# Antibody replacements against a bacterial ABM domain

An arginine stands on a helix of our target, a bacterial ABM domain-containing protein. Its side chain offers a binder both a long stem to lie against and a positive charge at the tip. Beyond it runs a helical stretch rich in alanine, followed by a loop.

The target sequence is: MVCILATLKVKKGKEELFEKIFVELSKNVREIEKGNIFYQISKDREIENTYIVMEQYIDQESVDAHGKSDHFRAAGAKLAECLDGAPVIKRLDSIS

Our binder is an antibody Fv, and it starts as: VH: QVQLVQSGAEVKKPGASVKVSCKAFGYTFTSYLIHWVRQAPGQGLEWVGWIFPDPPLTRYAQKFQGRVTMTRDTSISTAYMELSRLRSDDTAVYYCARLTHFFFDDPDDYWGQGTMVTVSS VL: DIQMTQSPSSVSASVGDRVTIACQASQSIRNNLNWYQQRPGKAPQLLIYKASSLQSGVPSRFSGSGSGTDFTLTINSLQPEDFATYYCQQYYVSPATFGGGTKLEIK

Modelled complex:
Amino acid sequence: MVCILATLKVKKGKEELFEKIFVELSKNVREIEKGNIFYQISKDREIENTYIVMEQYIDQESVDAHGKSDHFRAAGAKLAECLDGAPVIKRLDSIS
Amino acid sequence: QVQLVQSGAEVKKPGASVKVSCKAFGYTFTSYLIHWVRQAPGQGLEWVGWIFPDPPLTRYAQKFQGRVTMTRDTSISTAYMELSRLRSDDTAVYYCARLTHFFFDDPDDYWGQGTMVTVSS
Amino acid sequence: DIQMTQSPSSVSASVGDRVTIACQASQSIRNNLNWYQQRPGKAPQLLIYKASSLQSGVPSRFSGSGSGTDFTLTINSLQPEDFATYYCQQYYVSPATFGGGTKLEIK
């Protein structure tokens, strides 16, 4: 299985808009993507304007399908006005 | 195969408007930004703006605010750029393009063939 | 808006030469920089994205380096088809802005 840890920096004052867009994205990922096992956005308790997305997929093919999906691409296009730069992505292989 | 096909060359007088079309093939039109970039003869590339098709969102370069309108018709996968109150320094090739976005890790590089717009008295 | 400054504006070189082109951003763009090649009468083509990643089909004689504000495109062992104009472009924030271009001419 493949895990992804994404760190997202959000522009000051854009947190509510970002959360609205990303919560909707999270629901779509869980409902549409059969290869997605887990998709959770969370706010960092200590670092302001910082969110972590924790993701788990059956395989690399499912990760690739996520990146090409219409719902992911539409959400990403909308997030341009909310984000302070590109996401920082860590890609992980599951031990268990 | 992803392809962007633009409308043909236009000759306009100063003060007129022009509307350039960009028809998309081979991908889900509503999932990608379309950028408009122009290039005056012998000059560099100049970003005009972008449109996201659905919901329609636009951003324009400051220099074009009030003169440019970007629209689309999702039923025919077509984006439009309209530039009004034309002047001779609007003479350029106008490109539509899909460009790399900072949110997506994959590169993106699809350009229309360009539309020459000539503004002359 | 982020200003992108390219230098030089033109360079003359011979086949087989090594050429470097510089691009500077007015503020940090991390590694969100594209390099484009444009041949006369053609649309631009992506060479390099993420400052240093080669686009599919681009020869290995092209390389990119840098992060933050200072970036370099290097062309090793110039070929006849490499005589073109090169543009950097930031995609860190909207609006995506281009450098002024560098024309590479045959000596």

That arginine is Arg73. Binder residues carry the label HC or LC, for heavy or light chain, and unlabelled residues belong to the target. Numbering runs sequentially along each chain and follows no antibody convention. Every structure and outcome here is predicted by computation, and none is measured.

At the start, HC Tyr32 and HC Phe104 lie against Arg73, while HC Phe52 covers Ala74 and Ala77. HC Phe102 and HC Phe103 span the helix and the loop, where LC Arg30 and LC Tyr92 join them. Each trial is made from, and compared with, the best design so far, which we call the reference.

Trial 1. We begin with HC S31K, and the design ranks about level with the reference. The serine, in the first HC binding loop, hydrogen bonds to Asp70. The longer lysine lies against Asp70 and bonds to the backbone of Lys68 instead. It looks like an even trade, and we keep the starting design.

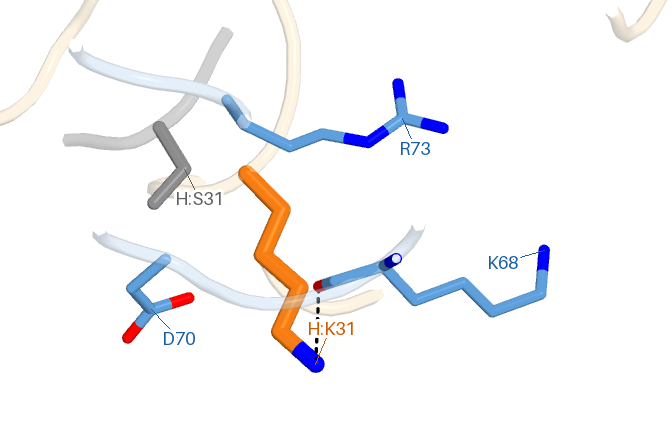
HC S31K is shown near Lys68, Asp70 and Arg73, with the old side chain in gray, the new one in orange and target residues in blue. In every panel, a dashed line is a polar contact in that particular model; the description keeps to bonds found in a majority of the models.

Trial 2. LC N32S, in the first LC binding loop, leaves the ranking essentially unchanged. Asparagine only grazes Ala86, and serine does the same. Elsewhere HC Pro55 loses touch with Lys78, at no evident cost. The reference stands.

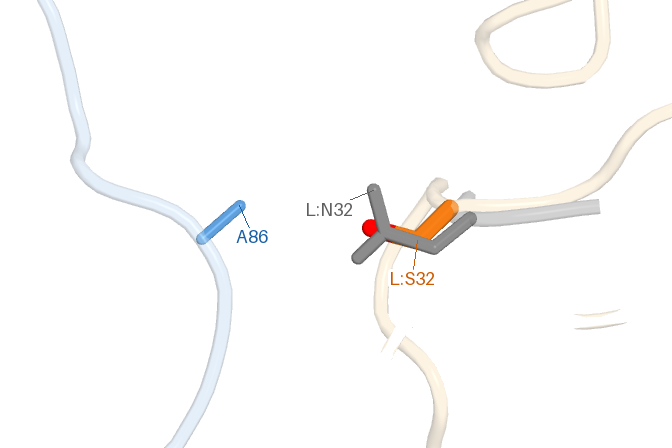
LC N32S is shown beside target Ala86.

Trial 3. With HC F52W + HC D105E + LC Y92V, the design is less likely to bind, by the model. Tryptophan still covers Ala74 and Ala77, and glutamate preserves the salt bridge to Arg91. Valine, however, only skims Gly85 and Ala86, where tyrosine rests against Gly85. A glycine leaves backbone exposed for a broad side chain to cover, so that loss may matter, despite a new hydrogen bond from LC Arg30 to the Pro87 backbone. We cannot separate the replacements, and none is kept.

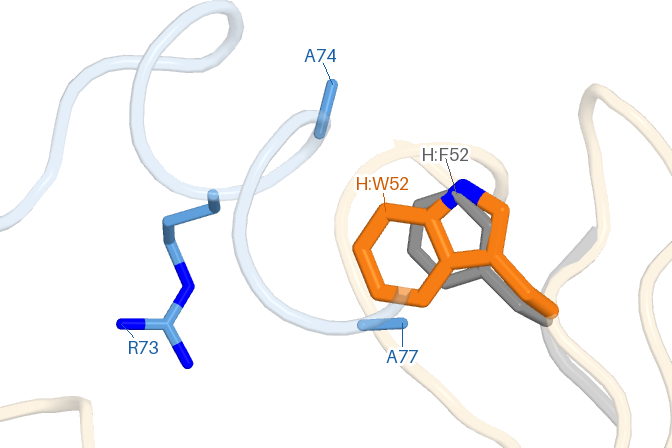
HC F52W is shown with target Arg73, Ala74 and Ala77.

Trial 4. HC F103N, in the third HC binding loop, ranks about the same as the reference. The phenylalanine sits in a largely nonpolar patch of Phe72, Gly76, Leu79, Leu83 and Pro87, which asparagine hardly reaches. The salt bridge from HC Arg59 to Glu81 also disappears. The contacts do not explain why these losses are tolerated. Phenylalanine stays.

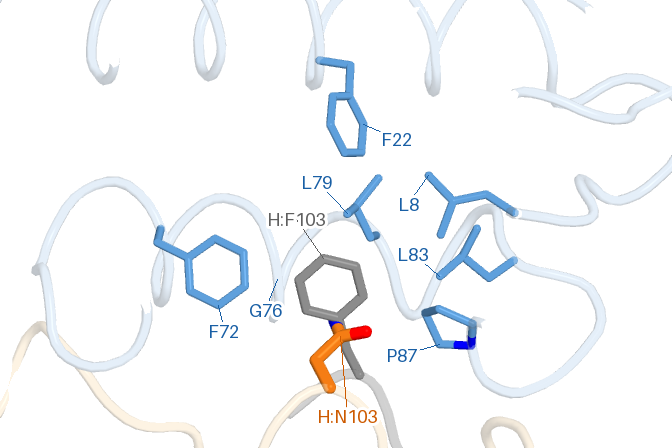
HC F103N is shown among target residues including Phe72, Gly76, Leu79, Leu83 and Pro87.

Trial 5. The combination HC F52L + HC D106Y + LC Y92S ranks lower. Leucine meets Ala77 and Lys78, where the ring covers Ala74 and Ala77. The new tyrosine exchanges aspartate's faint contact with Arg73 for packing against Gly67 and Lys68, and serine lets go of Gly85. Nearby, HC His101 takes over from HC Phe102 on Ala80. Removing rings from the helix and loop is a plausible cause, though no replacement is isolated. We discard the set.

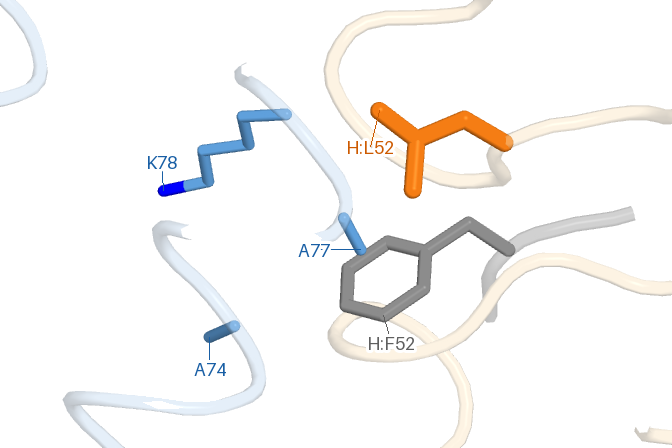
HC F52L is shown with target Ala74, Ala77 and Lys78.

Trial 6. HC F102A + HC F103L + LC Y92L makes binding far less likely, by the model. In the reference, HC Phe102 covers Ala80, Leu83, Gly85 and Ala86, HC Phe103 occupies the nonpolar patch, and LC Tyr92 lies on Gly85. The variant cannot be placed reliably on the target, so we have no new contacts to read. Shrinking these aromatic side chains together probably removes too much surface, and the reference holds.

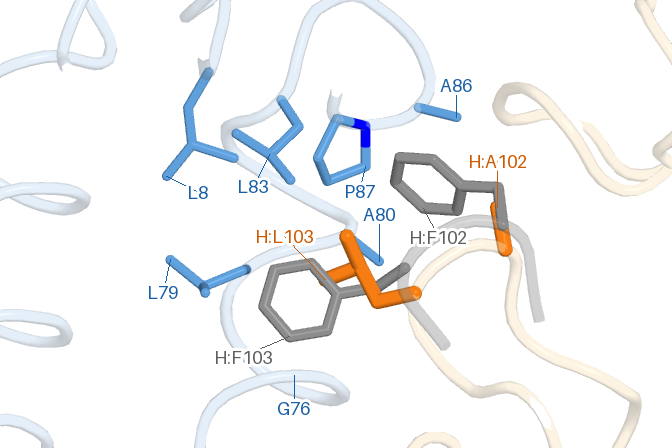
HC F102A + HC F103L is shown near target Leu79, Ala80, Leu83, Ala86 and Pro87.

Trial 7. With LC N32Y, the design ranks higher. Where asparagine only brushes Ala86, tyrosine settles against it. LC Arg30 gains a hydrogen bond to the Pro87 backbone, and HC Phe52 replaces HC Pro55 on Lys78, while HC Ser31 loses its bond to Asp70. Since serine at LC position 32 makes no difference, the likely advantage is reach: a large ring closes a gap that small polar side chains leave open. This design becomes the reference.

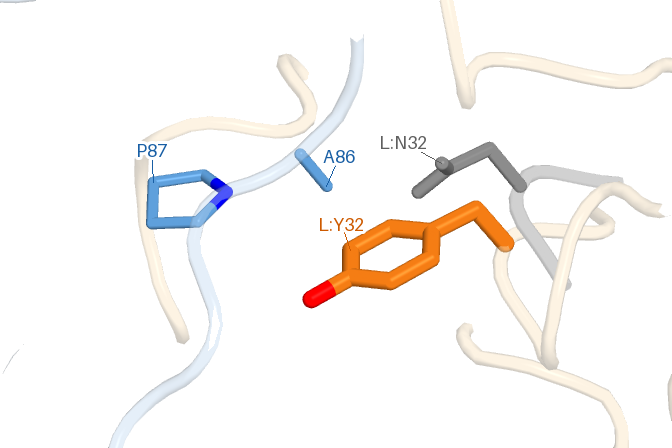
LC N32Y is shown with target Ala86 and Pro87.

Trial 8. HC S31K + HC T100P + HC H101F gives a design that is more likely to bind, by the model. The serine, by now resting on Ala74, becomes a lysine that bonds to the Lys68 backbone, lies along Arg73 and also makes a backbone hydrogen bond with it. Neither threonine nor proline holds a steady contact, though proline may stiffen the binder's loop. Phenylalanine keeps histidine's contact with Ala80 but gives up its packing and hydrogen bond at Ala77.

Around them, HC Phe52 now reaches Arg73, and HC Asp106 forms a salt bridge with Lys68. HC S31K alone is neutral on the starting design, so we credit the set as a whole, perhaps for its closer fit around Arg73. All three replacements join LC Tyr32 in the new reference.

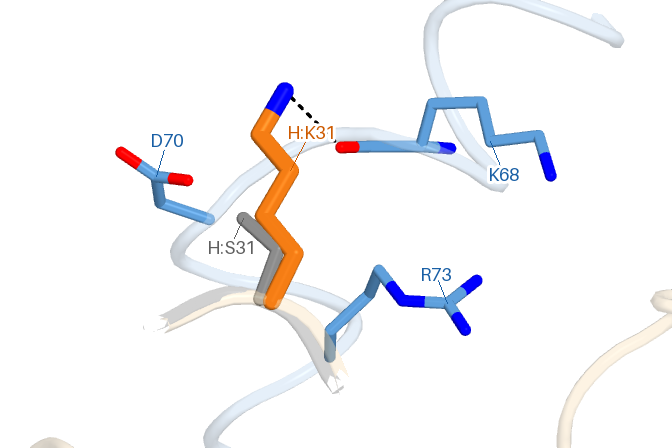
HC S31K is shown with target Lys68, Asp70 and Arg73, the old binder laid onto the new pose.

Trial 9. After HC F52V + HC D106E + LC V93A, the design ranks far lower. Valine retains only Ala77 from the ring's span across Arg73, Ala74 and Ala77. Glutamate touches Lys68 but lacks aspartate's salt bridges to Lys68 and Arg73, so keeping a charge does not guarantee keeping its partners. Alanine drops a marginal contact with Leu83 and Gly85, and HC Lys31 trades its hydrogen bonds for a salt bridge to Asp70. The arrangement around Arg73 seems to unravel, and we keep none of this.

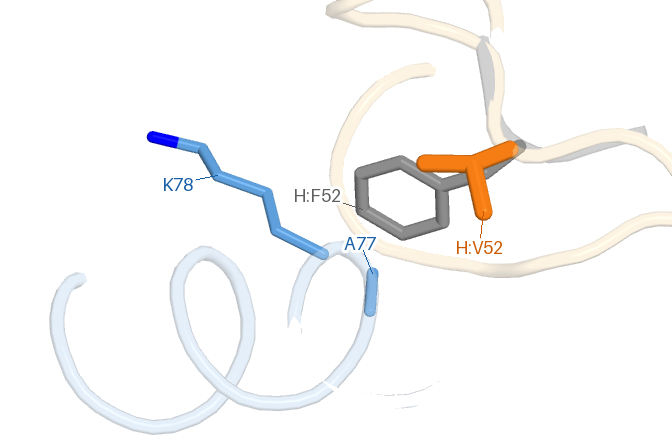
HC F52V is shown with target Ala77 and Lys78, the old binder laid onto the new pose.

Trial 10. HC F52H + HC F101R + HC F103L is much less likely to bind, by the model. Histidine holds only Ala77. Arginine gives up the contact with Ala80 and puts a positive charge near Arg73, while leucine picks up Ala80 but misses Phe72 and Leu79. HC Lys31 also comes away from Arg73. Charge repulsion and lost packing may both contribute, and the reference is unchanged.

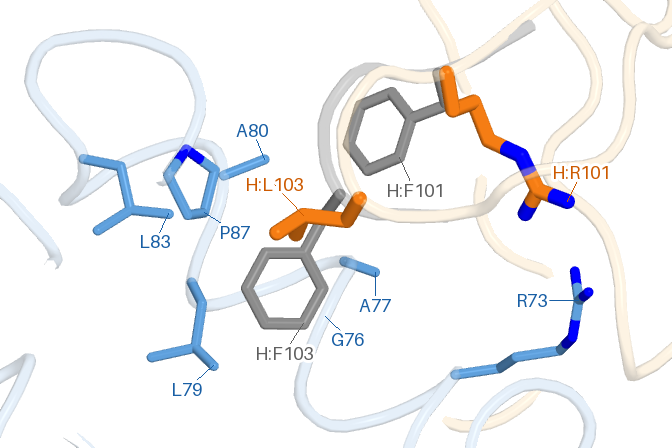
HC F101R + HC F103L is shown near target Arg73, Gly76, Ala80, Leu83 and Pro87.

Trial 11. For HC F103Y + LC Y92M + LC V93H, the ranking hardly moves. Tyrosine covers the same patch as phenylalanine. Methionine preserves the packing on Gly85 and Ala86, along with a main-chain hydrogen bond to Ala86 that needs no side-chain atom. Histidine meets Gly85 more fully than valine does. These look like workable alternatives, but they are not carried forward.

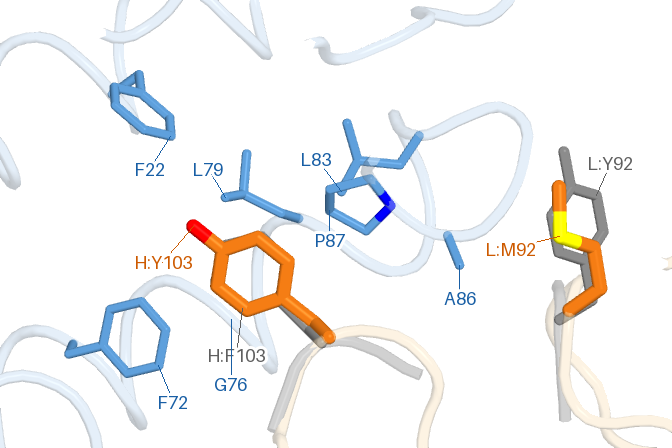
HC F103Y + LC Y92M is shown near target Phe72, Leu79, Leu83, Ala86 and Pro87.

Trial 12. LC A96P is about as likely to bind as the reference, by the model. This position in the third LC binding loop has no lasting target contact with either residue, which may be why it matters little. HC Phe102 slips off Ala80 without apparent penalty. We retain alanine.

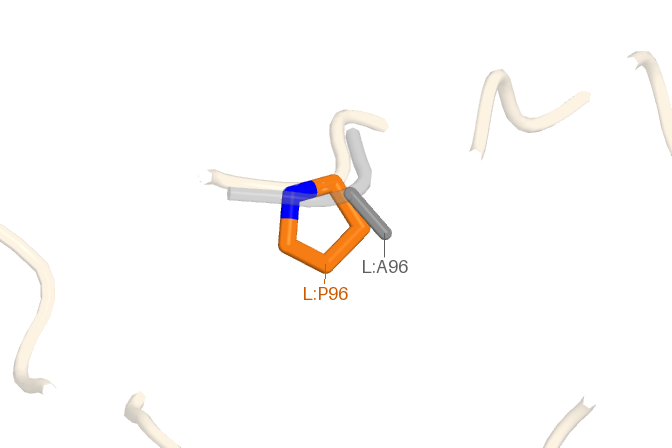
LC A96P is shown, with no target residue close enough to be drawn.

Trial 13. With HC F101I + HC F102L + LC Y92F, the design ranks lower. Isoleucine loses Ala80, and leucine loses the whole stretch of Ala80, Leu83, Gly85, Ala86 and Pro87. HC Trp50 also leaves Ala80, and HC Lys31 shifts toward Asp70. The LC phenylalanine reproduces tyrosine's contacts, so suspicion falls on the HC pair, where being nonpolar is apparently not enough. The set is dropped.

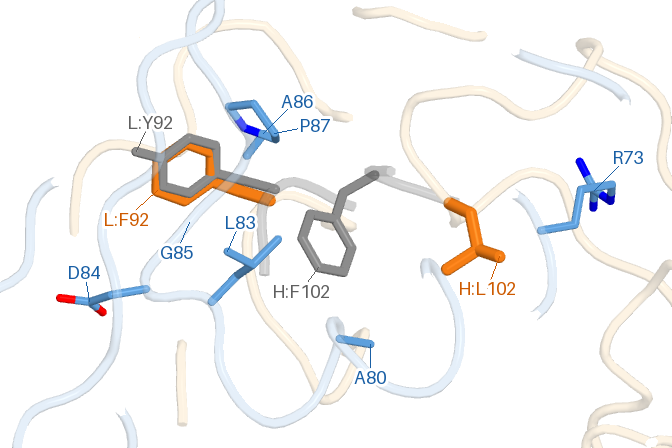
HC F102L + LC Y92F is shown near target Ala80, Leu83, Gly85, Ala86 and Pro87.

Trial 14. HC D109A ranks alongside the reference. Neither residue, at the end of the third HC binding loop, engages the target steadily. HC Lys31 gains a salt bridge to Asp70 and HC Phe101 reaches Ala77, a reminder that added contacts need not improve a prediction. Aspartate remains.

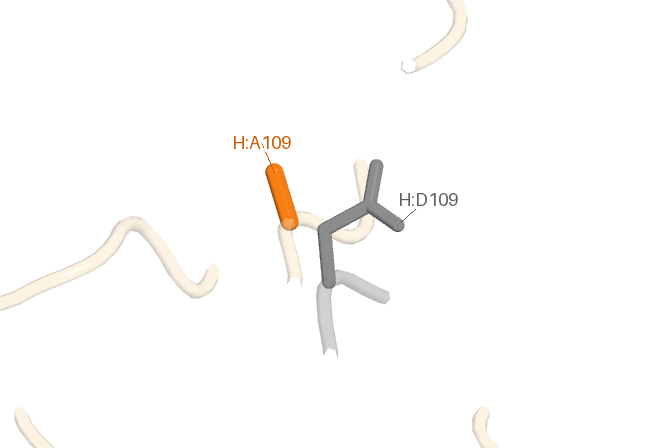
HC D109A is shown, with no target residue near enough to appear.

Trial 15. With HC P56V, the modelled likelihood of binding stays much the same. Its neighbours in the second HC binding loop touch the helix, but neither proline nor valine does so consistently, which fits the neutral result. We keep proline.

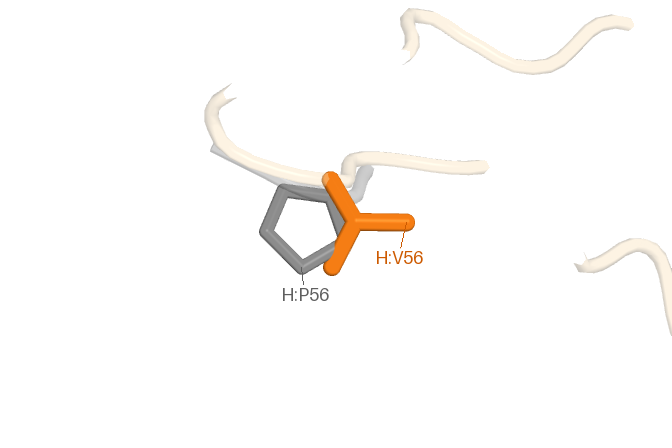
HC P56V is shown, with no target residue within drawing distance.

Trial 16. HC F52L + HC F104L + LC R30H ranks far lower. In the reference, both rings lie against Arg73, with HC Phe104 also on Gly76, and LC Arg30 bonds to the backbone of Ala86 and Pro87. The model finds no dependable placement for the variant. Disturbing the helix and loop contacts at once is a likely cause, but we cannot divide the blame, and the set is not kept.

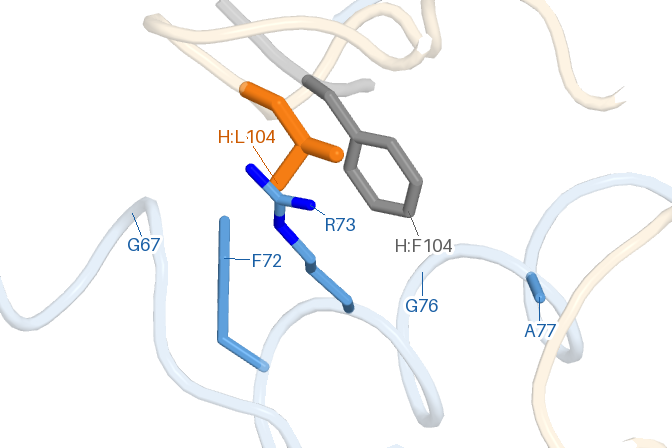
HC F104L is shown with target Gly67, Phe72, Arg73, Gly76 and Ala77.

The best design overall comes from trial 8 and carries HC S31K + HC T100P + HC H101F + LC N32Y. It ranks far higher than the start, and its interface is predicted with confidence.

Its sequence is: VH: QVQLVQSGAEVKKPGASVKVSCKAFGYTFTKYLIHWVRQAPGQGLEWVGWIFPDPPLTRYAQKFQGRVTMTRDTSISTAYMELSRLRSDDTAVYYCARLPFFFFDDPDDYWGQGTMVTVSS VL: DIQMTQSPSSVSASVGDRVTIACQASQSIRNYLNWYQQRPGKAPQLLIYKASSLQSGVPSRFSGSGSGTDFTLTINSLQPEDFATYYCQQYYVSPATFGGGTKLEIK

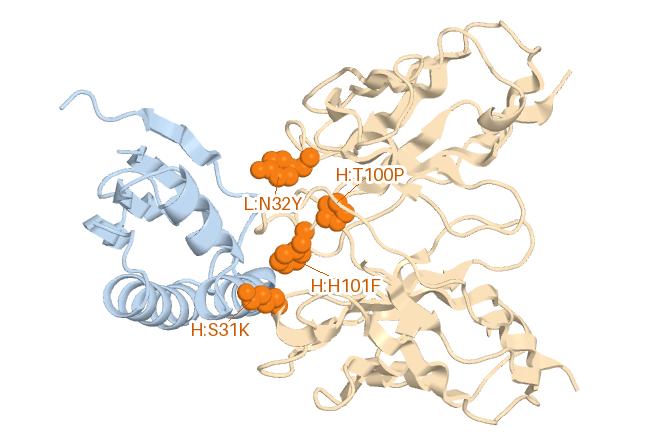
The final complex is shown with the target in pale blue, the binder in pale orange and the side chains that differ from the start as orange spheres.

So what does this target want? Around Arg73, the predictions favor aromatic packing from HC Tyr32, HC Phe52 and HC Phe104, with HC Lys31 supplying hydrogen bonds and HC Asp106 pairing with Lys68 and Arg73. Toward Ala80 and the loop, they favor phenylalanines at HC positions 101 and 102, preceded by proline. Much of this evidence comes from grouped replacements. HC position 103 is more forgiving than its contacts suggest, accepting tyrosine and, on the starting design, asparagine.

Along the loop from Gly85 to Pro87, the predictions favor covering small residues and bonding to their backbone. LC Tyr32 is the one gain traced to a single replacement. LC Arg30 supplies hydrogen bonds, and either tyrosine or methionine fits at LC position 92.

The predictions argue against crowding Arg73 with an arginine at HC position 101, and against exchanging several interface rings for smaller side chains. Every set that replaces HC Phe52 or HC Phe102 ranks lower, so although neither is tested alone, the modelled results favor keeping both.